Side-chain replacements in a minibinder against an archaeal OsmC family peroxiredoxin

The starting design was a helical minibinder of 65 residues, modelled with its third helix lying against helices and loops of the target, an OsmC family peroxiredoxin from Archaea. Every structure described here, and every rise, fall or lack of change in affinity, was estimated by computation rather than measured.

Target sequence: MFRPPTPSSMQWKRRILYGKLFRKNFLGLLMDSHVEWNGGKSLTCTDKQGFVMDLGWGGEGVTPVIATLHSCGACSLIDIVAGLKNRELIKASVDLDFERAEENPRVFTKIHMIYTIGGNDIPEKLVNRLIQQSHEKYCTISNMLKHTANISWELIME

Starting binder sequence: SREAIEAAVAAVAVDKSLSDAEKRARIRALLPDIPDYSDKDLSSIVLFDLIHNDPETRREFLGNQ

Near one end of helix 3, the binder's Lys40 and Asp41 formed salt bridges with the target's Asp121 and Arg87, respectively. Further along, binder Ser44 and Ile45 rested against target Leu126 and Arg129, and binder Phe48 sat among target Asp79, Gly83, Leu130, Gln133 and Tyr138. The binder's His52 and Asn53 hydrogen-bonded to target Asp79 and Tyr138. From helix 1, Arg2 and Glu6 paired with target Glu136 and Arg129, while Phe61 of helix 4 leaned on target Lys85. Each trial was made from, and compared with, the best design so far, called the parent sequence.

In trial 1, I45E made predicted affinity fall sharply. The binder's Ile45, in helix 3, had rested against target Arg129, and the glutamate variant could not be placed reliably on the target. An acid beside arginine might seem attractive, but arginine also has a hydrocarbon stem, and covering it with a nonpolar side chain may have mattered more than offering a charge.

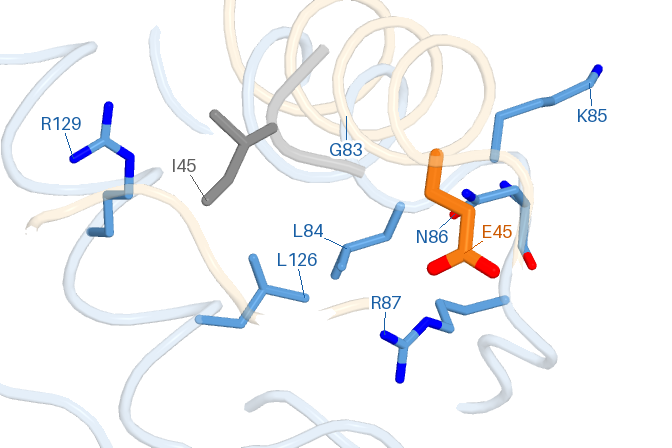
I45E is laid onto the parent's pose near target Leu126 and Arg129, with the old side chain gray, the new one orange and target residues blue. These views use one predicted model apiece and draw its polar contacts as dashes; only those that persist from model to model count as bonds in the text.

Trial 2 tested Y37R+K40A+Q65E, and predicted affinity fell steeply. The binder's loop residue Tyr37 had lain against target Lys125, Lys40 had contacted target Asp121 and Arg87, and the terminal Gln65 had no lasting partner. No dependable arrangement emerged for the variant. Placing arginine near a lysine and removing a salt bridge could both have hurt, but their effects were not separated.

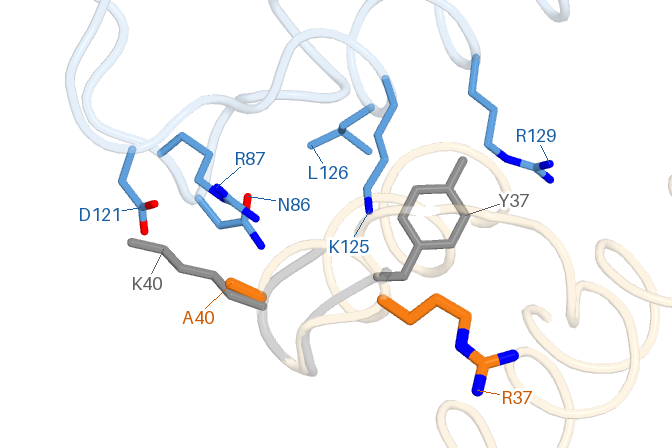
Y37R and K40A are overlaid on the parent's pose beside target Arg87, Asp121 and Lys125.

Predicted affinity fell in trial 3 with D41N. Binder Asp41 had paired with target Arg87 and touched Pro123, whereas the variant's position on the target was uncertain. Asparagine is close to aspartate in shape but neutral, so the result suggested that the negative charge itself was useful here.

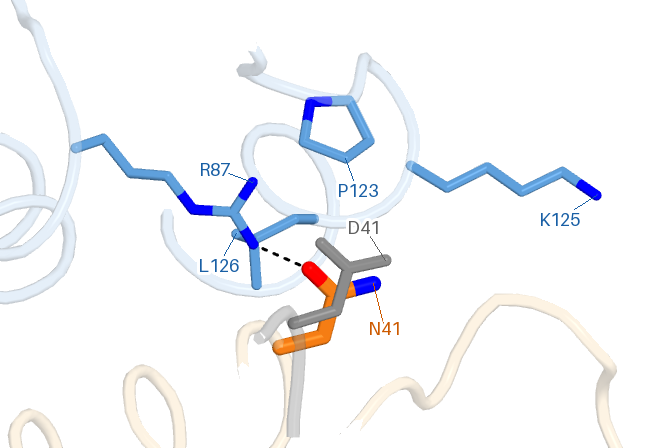
D41N is shown with target Arg87 and Pro123.

Trial 4, Y37K+K40E+D49Y, also brought a fall in predicted affinity. It put a lysine where the binder had met target Lys125, an acid where it had paired with target Asp121, and a large ring where Asp49 of helix 3 had grazed target Tyr138. The first two replacements could have set like charges against each other, though without a trustworthy model of the complex this remained an inference.

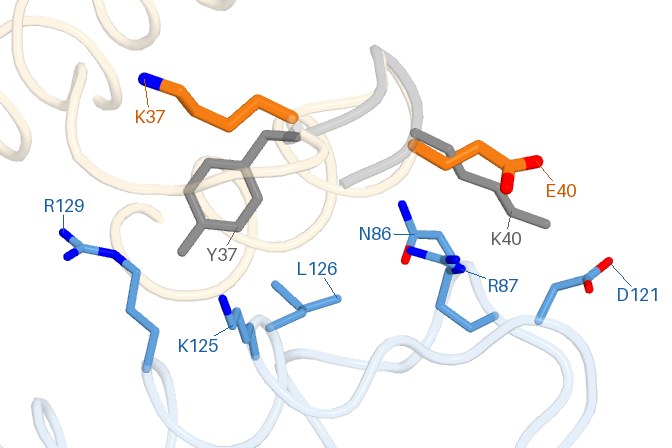
Y37K and K40E appear with target Arg87, Asp121 and Lys125.

With Y37F in trial 5, predicted affinity held about level. The binder's phenylalanine kept the contact with target Lys125 and also reached Leu126 and Arg129. The tyrosine hydroxyl therefore seemed dispensable, but the wider contact brought no clear benefit, and the parent sequence kept Tyr37.

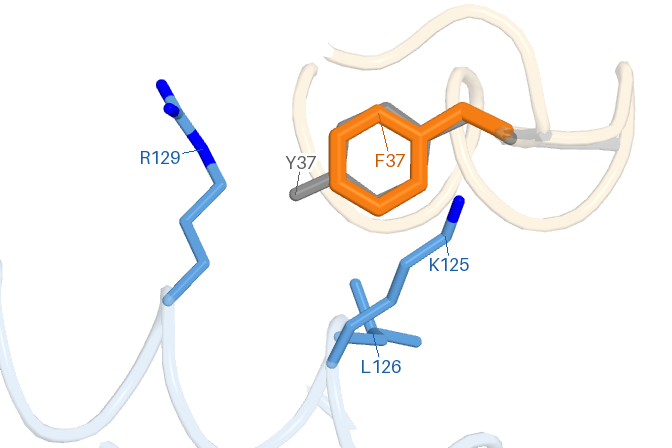
Y37F is drawn beside target Lys125, Leu126 and Arg129.

Trial 6 introduced A10F and left predicted affinity essentially unchanged. Ala10, in the binder's first helix, had only brushed target Tyr138, and the much larger ring did no more than skim Lys137 and Tyr138. Small shifts elsewhere ran both ways: binder Asp49 gained a hydrogen bond to target Tyr138, for example, while binder Glu6 lost its contact with target Gln133. The replacement was not kept.

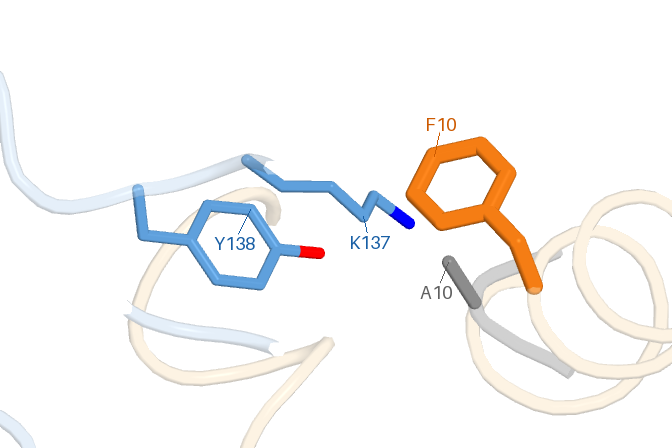
A10F is shown next to target Lys137 and Tyr138.

In trial 7, K40W+S44H+D49A produced a large fall in predicted affinity. All three positions lay in helix 3, where Lys40 had bridged to target Asp121, Ser44 had hydrogen-bonded to target Asn86 while touching Leu126, and Asp49 had lain at the edge of target Tyr138. The variant found no convincing fit. Added bulk at positions 40 and 44 was a plausible cause, but no single replacement could be blamed.

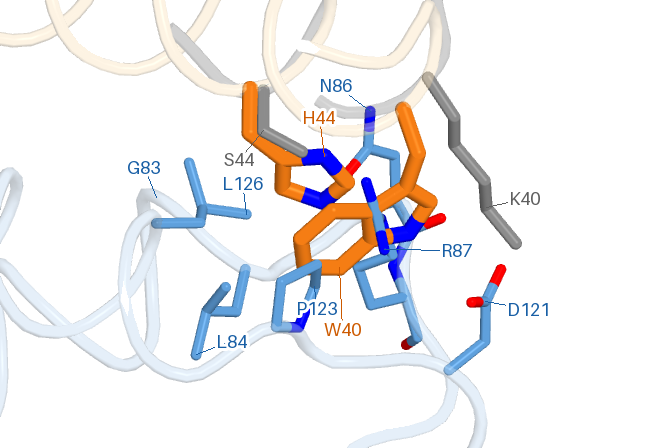
K40W and S44H are laid onto the parent's pose among target Asn86, Arg87, Asp121 and Leu126.

S44R alone, in trial 8, made predicted affinity fall heavily. The binder's small serine had fitted between target Asn86 and Leu126, and with arginine there the complex could not be modelled with confidence. A long, positive side chain probably suited neither the space available nor the nearby target Arg87.

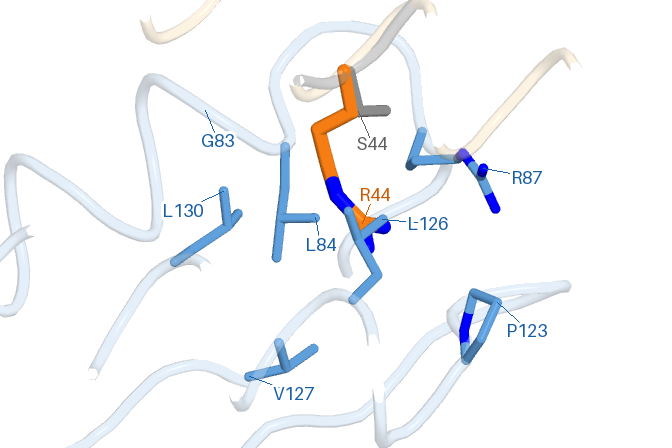
S44R is superimposed on the parent's pose near target Arg87, Pro123 and Leu126.

Trial 9 combined S44D+I51L+H52F, with little change in predicted affinity. Binder Asp44 exchanged serine's hydrogen bond to target Asn86 for a salt bridge with Arg87. Further along helix 3, Leu51 met target Ala82 as isoleucine had, and Phe52 stayed against target Asp79 and Tyr138 but lacked histidine's hydrogen bond to Asp79. Binder Lys40 also lost a backbone hydrogen bond with target Arg87. Gains and losses may have cancelled, and the parent sequence stood.

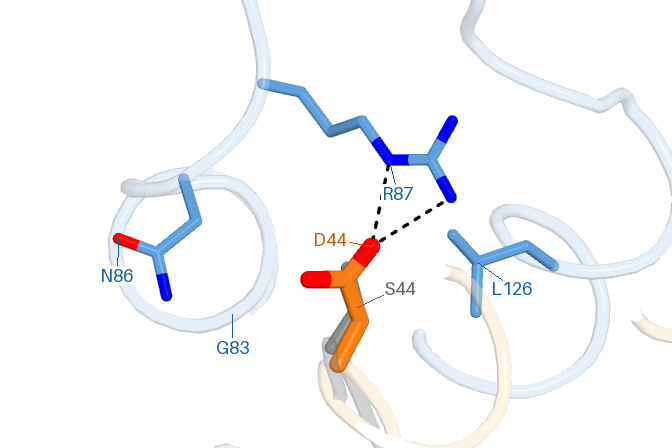
S44D is shown with target Asn86, Arg87 and Leu126.

In trial 10, Y37E caused predicted affinity to fall. The binder's glutamate might have paired with target Lys125, against which the tyrosine had rested, but no well-defined complex resulted. Since phenylalanine had been tolerated and every variant with a charge at position 37 had done worse, this position seemed to favor a ring lying along the lysine's stem.

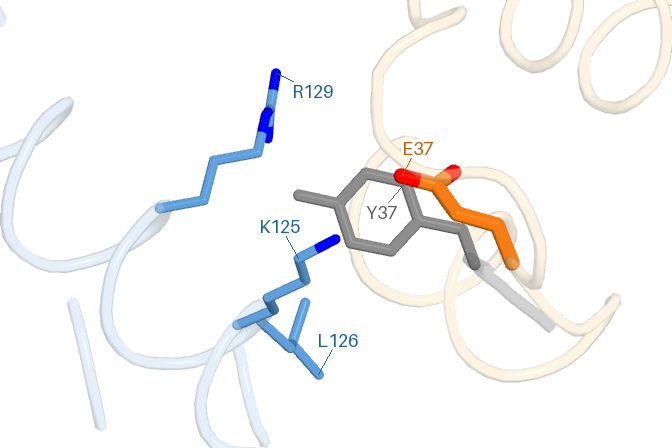
Y37E appears beside target Lys125, Leu126 and Arg129.

Trial 11 tested L62F, and predicted affinity rose sharply. Leu62, in the binder's fourth helix, had made glancing contact with target Ile78 and Ala82, and Phe62 made similarly light contact with Ile78 and Asp79. These contacts did not explain so large a rise. Nearby, binder Leu47 gained contact with target Lys85 and binder Phe61 with target Ala82, so the ring may have helped settle its neighbors. This variant became the parent sequence.

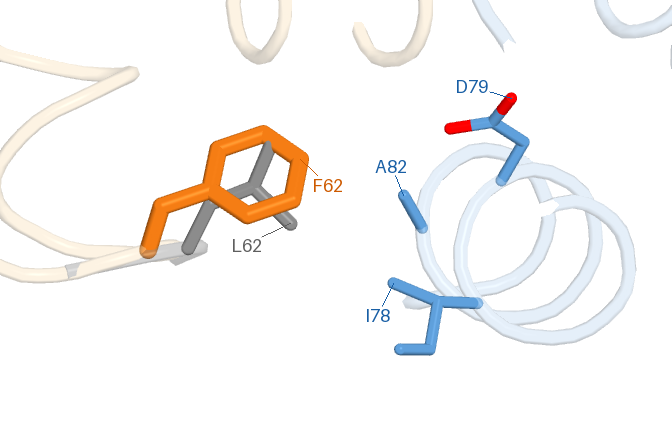
L62F is drawn with target Ile78, Asp79 and Ala82.

With S44D+D49E in trial 12, predicted affinity rose. Binder Ser44, which in this parent hydrogen-bonded to target Asn86 and Arg87, gave way to an aspartate that formed a salt bridge with Arg87 and still touched Leu126. Binder Glu49, one carbon longer than the aspartate that had scarcely reached target Tyr138, now lay against that residue and hydrogen-bonded to it. A few other contacts lapsed, including the backbone hydrogen bond between binder Lys40 and target Arg87. Charge pairing and extra reach could both have helped, but neither replacement was tested alone. Both joined L62F in the parent sequence.

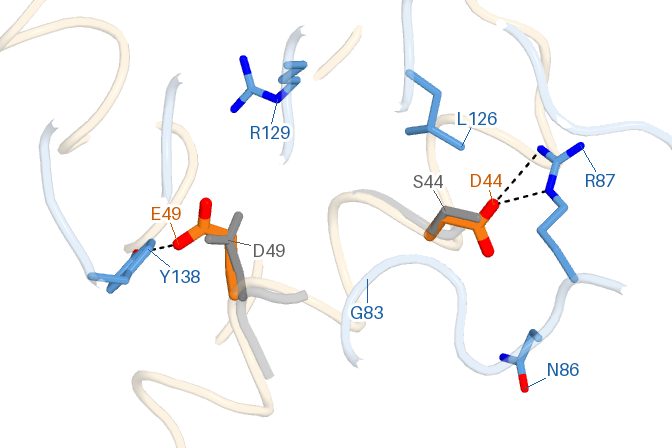
S44D and D49E are shown with target Arg87, Leu126 and Tyr138.

L47V, in trial 13, made no appreciable difference to predicted affinity. The shorter side chain in helix 3 still met target Lys85, although binder Phe61 lost its own contact with that lysine. Either nonpolar residue appeared adequate, and the parent sequence was left as it was.

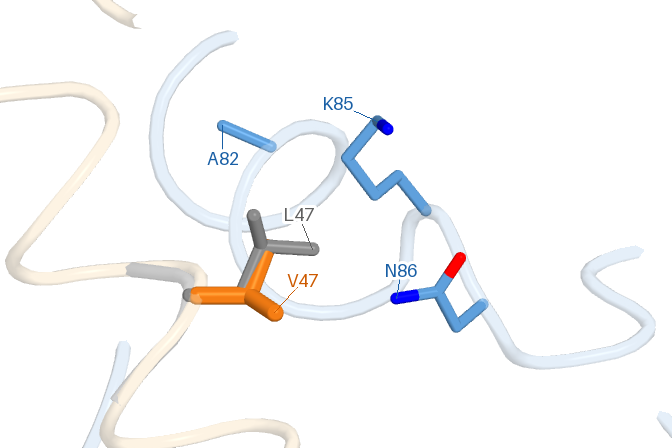
L47V is pictured near target Ala82, Lys85 and Asn86.

Trial 14 brought together E6N+L47V+H52Q, and predicted affinity rose. In helix 1, Asn6 replaced the salt bridge to target Arg129 with a hydrogen bond and stayed against Gln133. Binder Val47 kept the contact with target Lys85, and Gln52, like histidine before it, hydrogen-bonded to target Asp79 and touched Tyr138. Target Lys85 gained binder Ile51 as a neighbor and lost Phe61. Such similar contacts offered no clear explanation. Because L47V alone had been neutral, the rise presumably involved one or both of the other replacements. All three were carried forward.

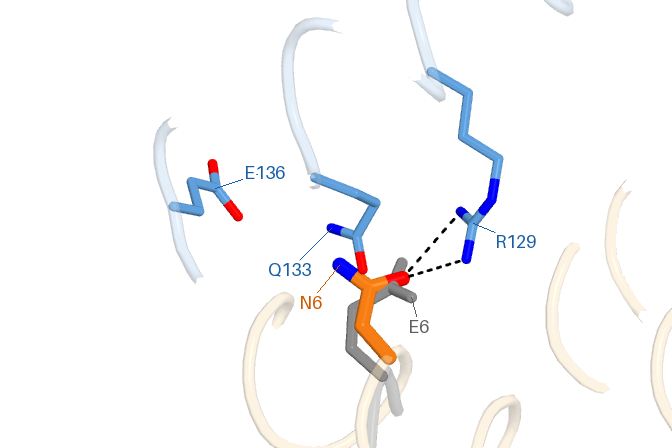
E6N is shown beside target Arg129, Gln133 and Glu136.

Predicted affinity stayed about the same in trial 15 with K40Q. Binder Lys40 had paired with target Asp121 while lying close to the like charge of Arg87. Glutamine still touched Arg87 but had neither the attraction nor the repulsion, which may have roughly balanced. The salt bridge thus seemed inessential in this background, though Lys40 was retained.

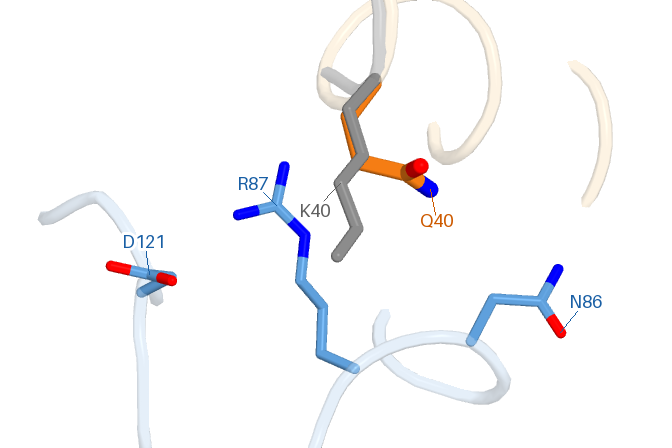
K40Q appears with target Asn86, Arg87 and Asp121.

In trial 16, I34K+I45L+Q52E led to a steep fall in predicted affinity. The binder's loop residue Ile34 had grazed target Lys125, Ile45 had lain on Arg129, and Gln52 had hydrogen-bonded to Asp79. The variant was modelled in a different position, with Leu45 against target Arg15 and Ile16 and no persistent partner for Lys34 or Glu52. Like charges facing target Lys125 and Asp79 may have disfavored the original site, as may the altered shape at position 45. None of these replacements was kept.

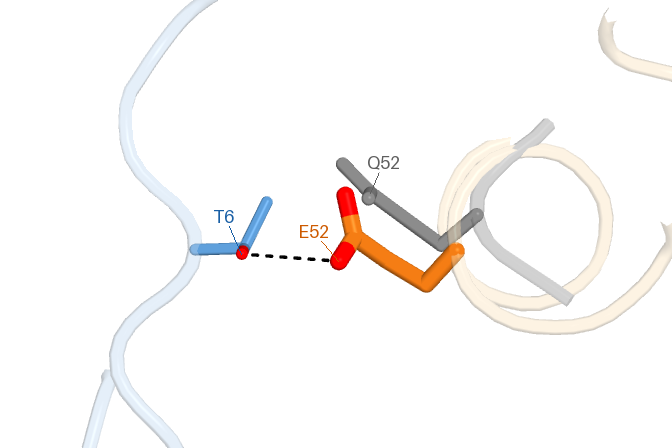
Q52E is shown near target Thr6, with the parent binder laid onto the variant's pose.

Trial 17 tested D44Q+F48S, and predicted affinity fell greatly. Binder Gln44 traded the salt bridge with target Arg87 for hydrogen bonds to that residue and to the backbone of Gly83 and Lys85. Binder Phe48 had contacted target Asp79, Ala82, Gly83, Leu130 and Tyr138, whereas serine reached only Gly83. Binder Glu49 found new polar partners in target Arg129 and Gln133 but no longer lay against Tyr138. The new polar contacts apparently could not make up for losing the ring and the charge together, and the parent sequence was unchanged.

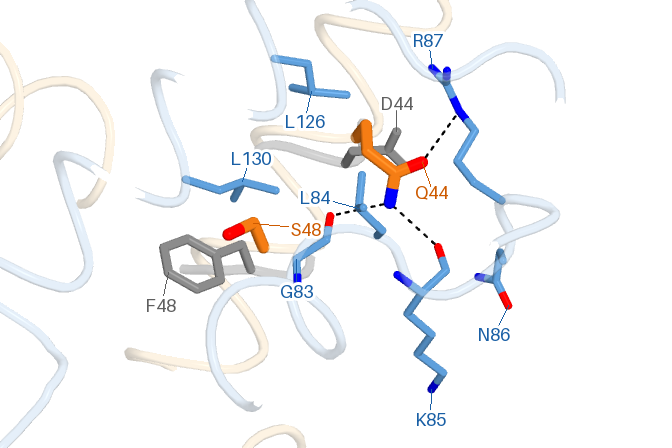
D44Q and F48S are drawn with target Gly83, Lys85, Arg87 and Leu130.

The best design overall came from trial 14 and carried E6N+S44D+L47V+D49E+H52Q+L62F. Its predicted affinity was far above that of the starting design, and its interface was modelled with confidence.

Final binder sequence: SREAINAAVAAVAVDKSLSDAEKRARIRALLPDIPDYSDKDLSDIVVFELIQNDPETRREFFGNQ

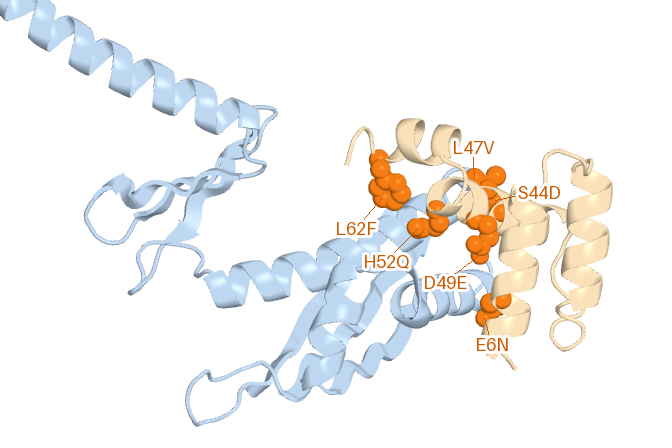
The whole final complex is shown with the target pale blue, the binder pale orange and the side chains that differ from the start as orange spheres.

Against this target, the predictions favored an interface carried by the binder's third helix. Its nonpolar center had an aromatic ring at position 48, among target Ala82, Gly83, Leu130 and Tyr138, and isoleucine at 45 against target Arg129, with aliphatic residues at 47 and 51 near target Lys85. At one end, aspartates at 41 and 44 paired with target Arg87. At the other, glutamate at 49 and glutamine at 52 supplied hydrogen bonds to target Tyr138 and Asp79, although the gains involving 44, 49 and 52, like that involving asparagine at 6, came only in combinations. Outside this helix, the predictions favored an aromatic residue at 37 and phenylalanine at 62, the only replacement to raise predicted affinity by itself.

The predictions argued against glutamate at binder positions 37 and 45, despite the basic target residues nearby, and against neutralizing Asp41 or placing arginine at 44. Less directly, from combined replacements, they also disfavored shrinking Phe48 and introducing like charges opposite the target's Lys125 or Asp79.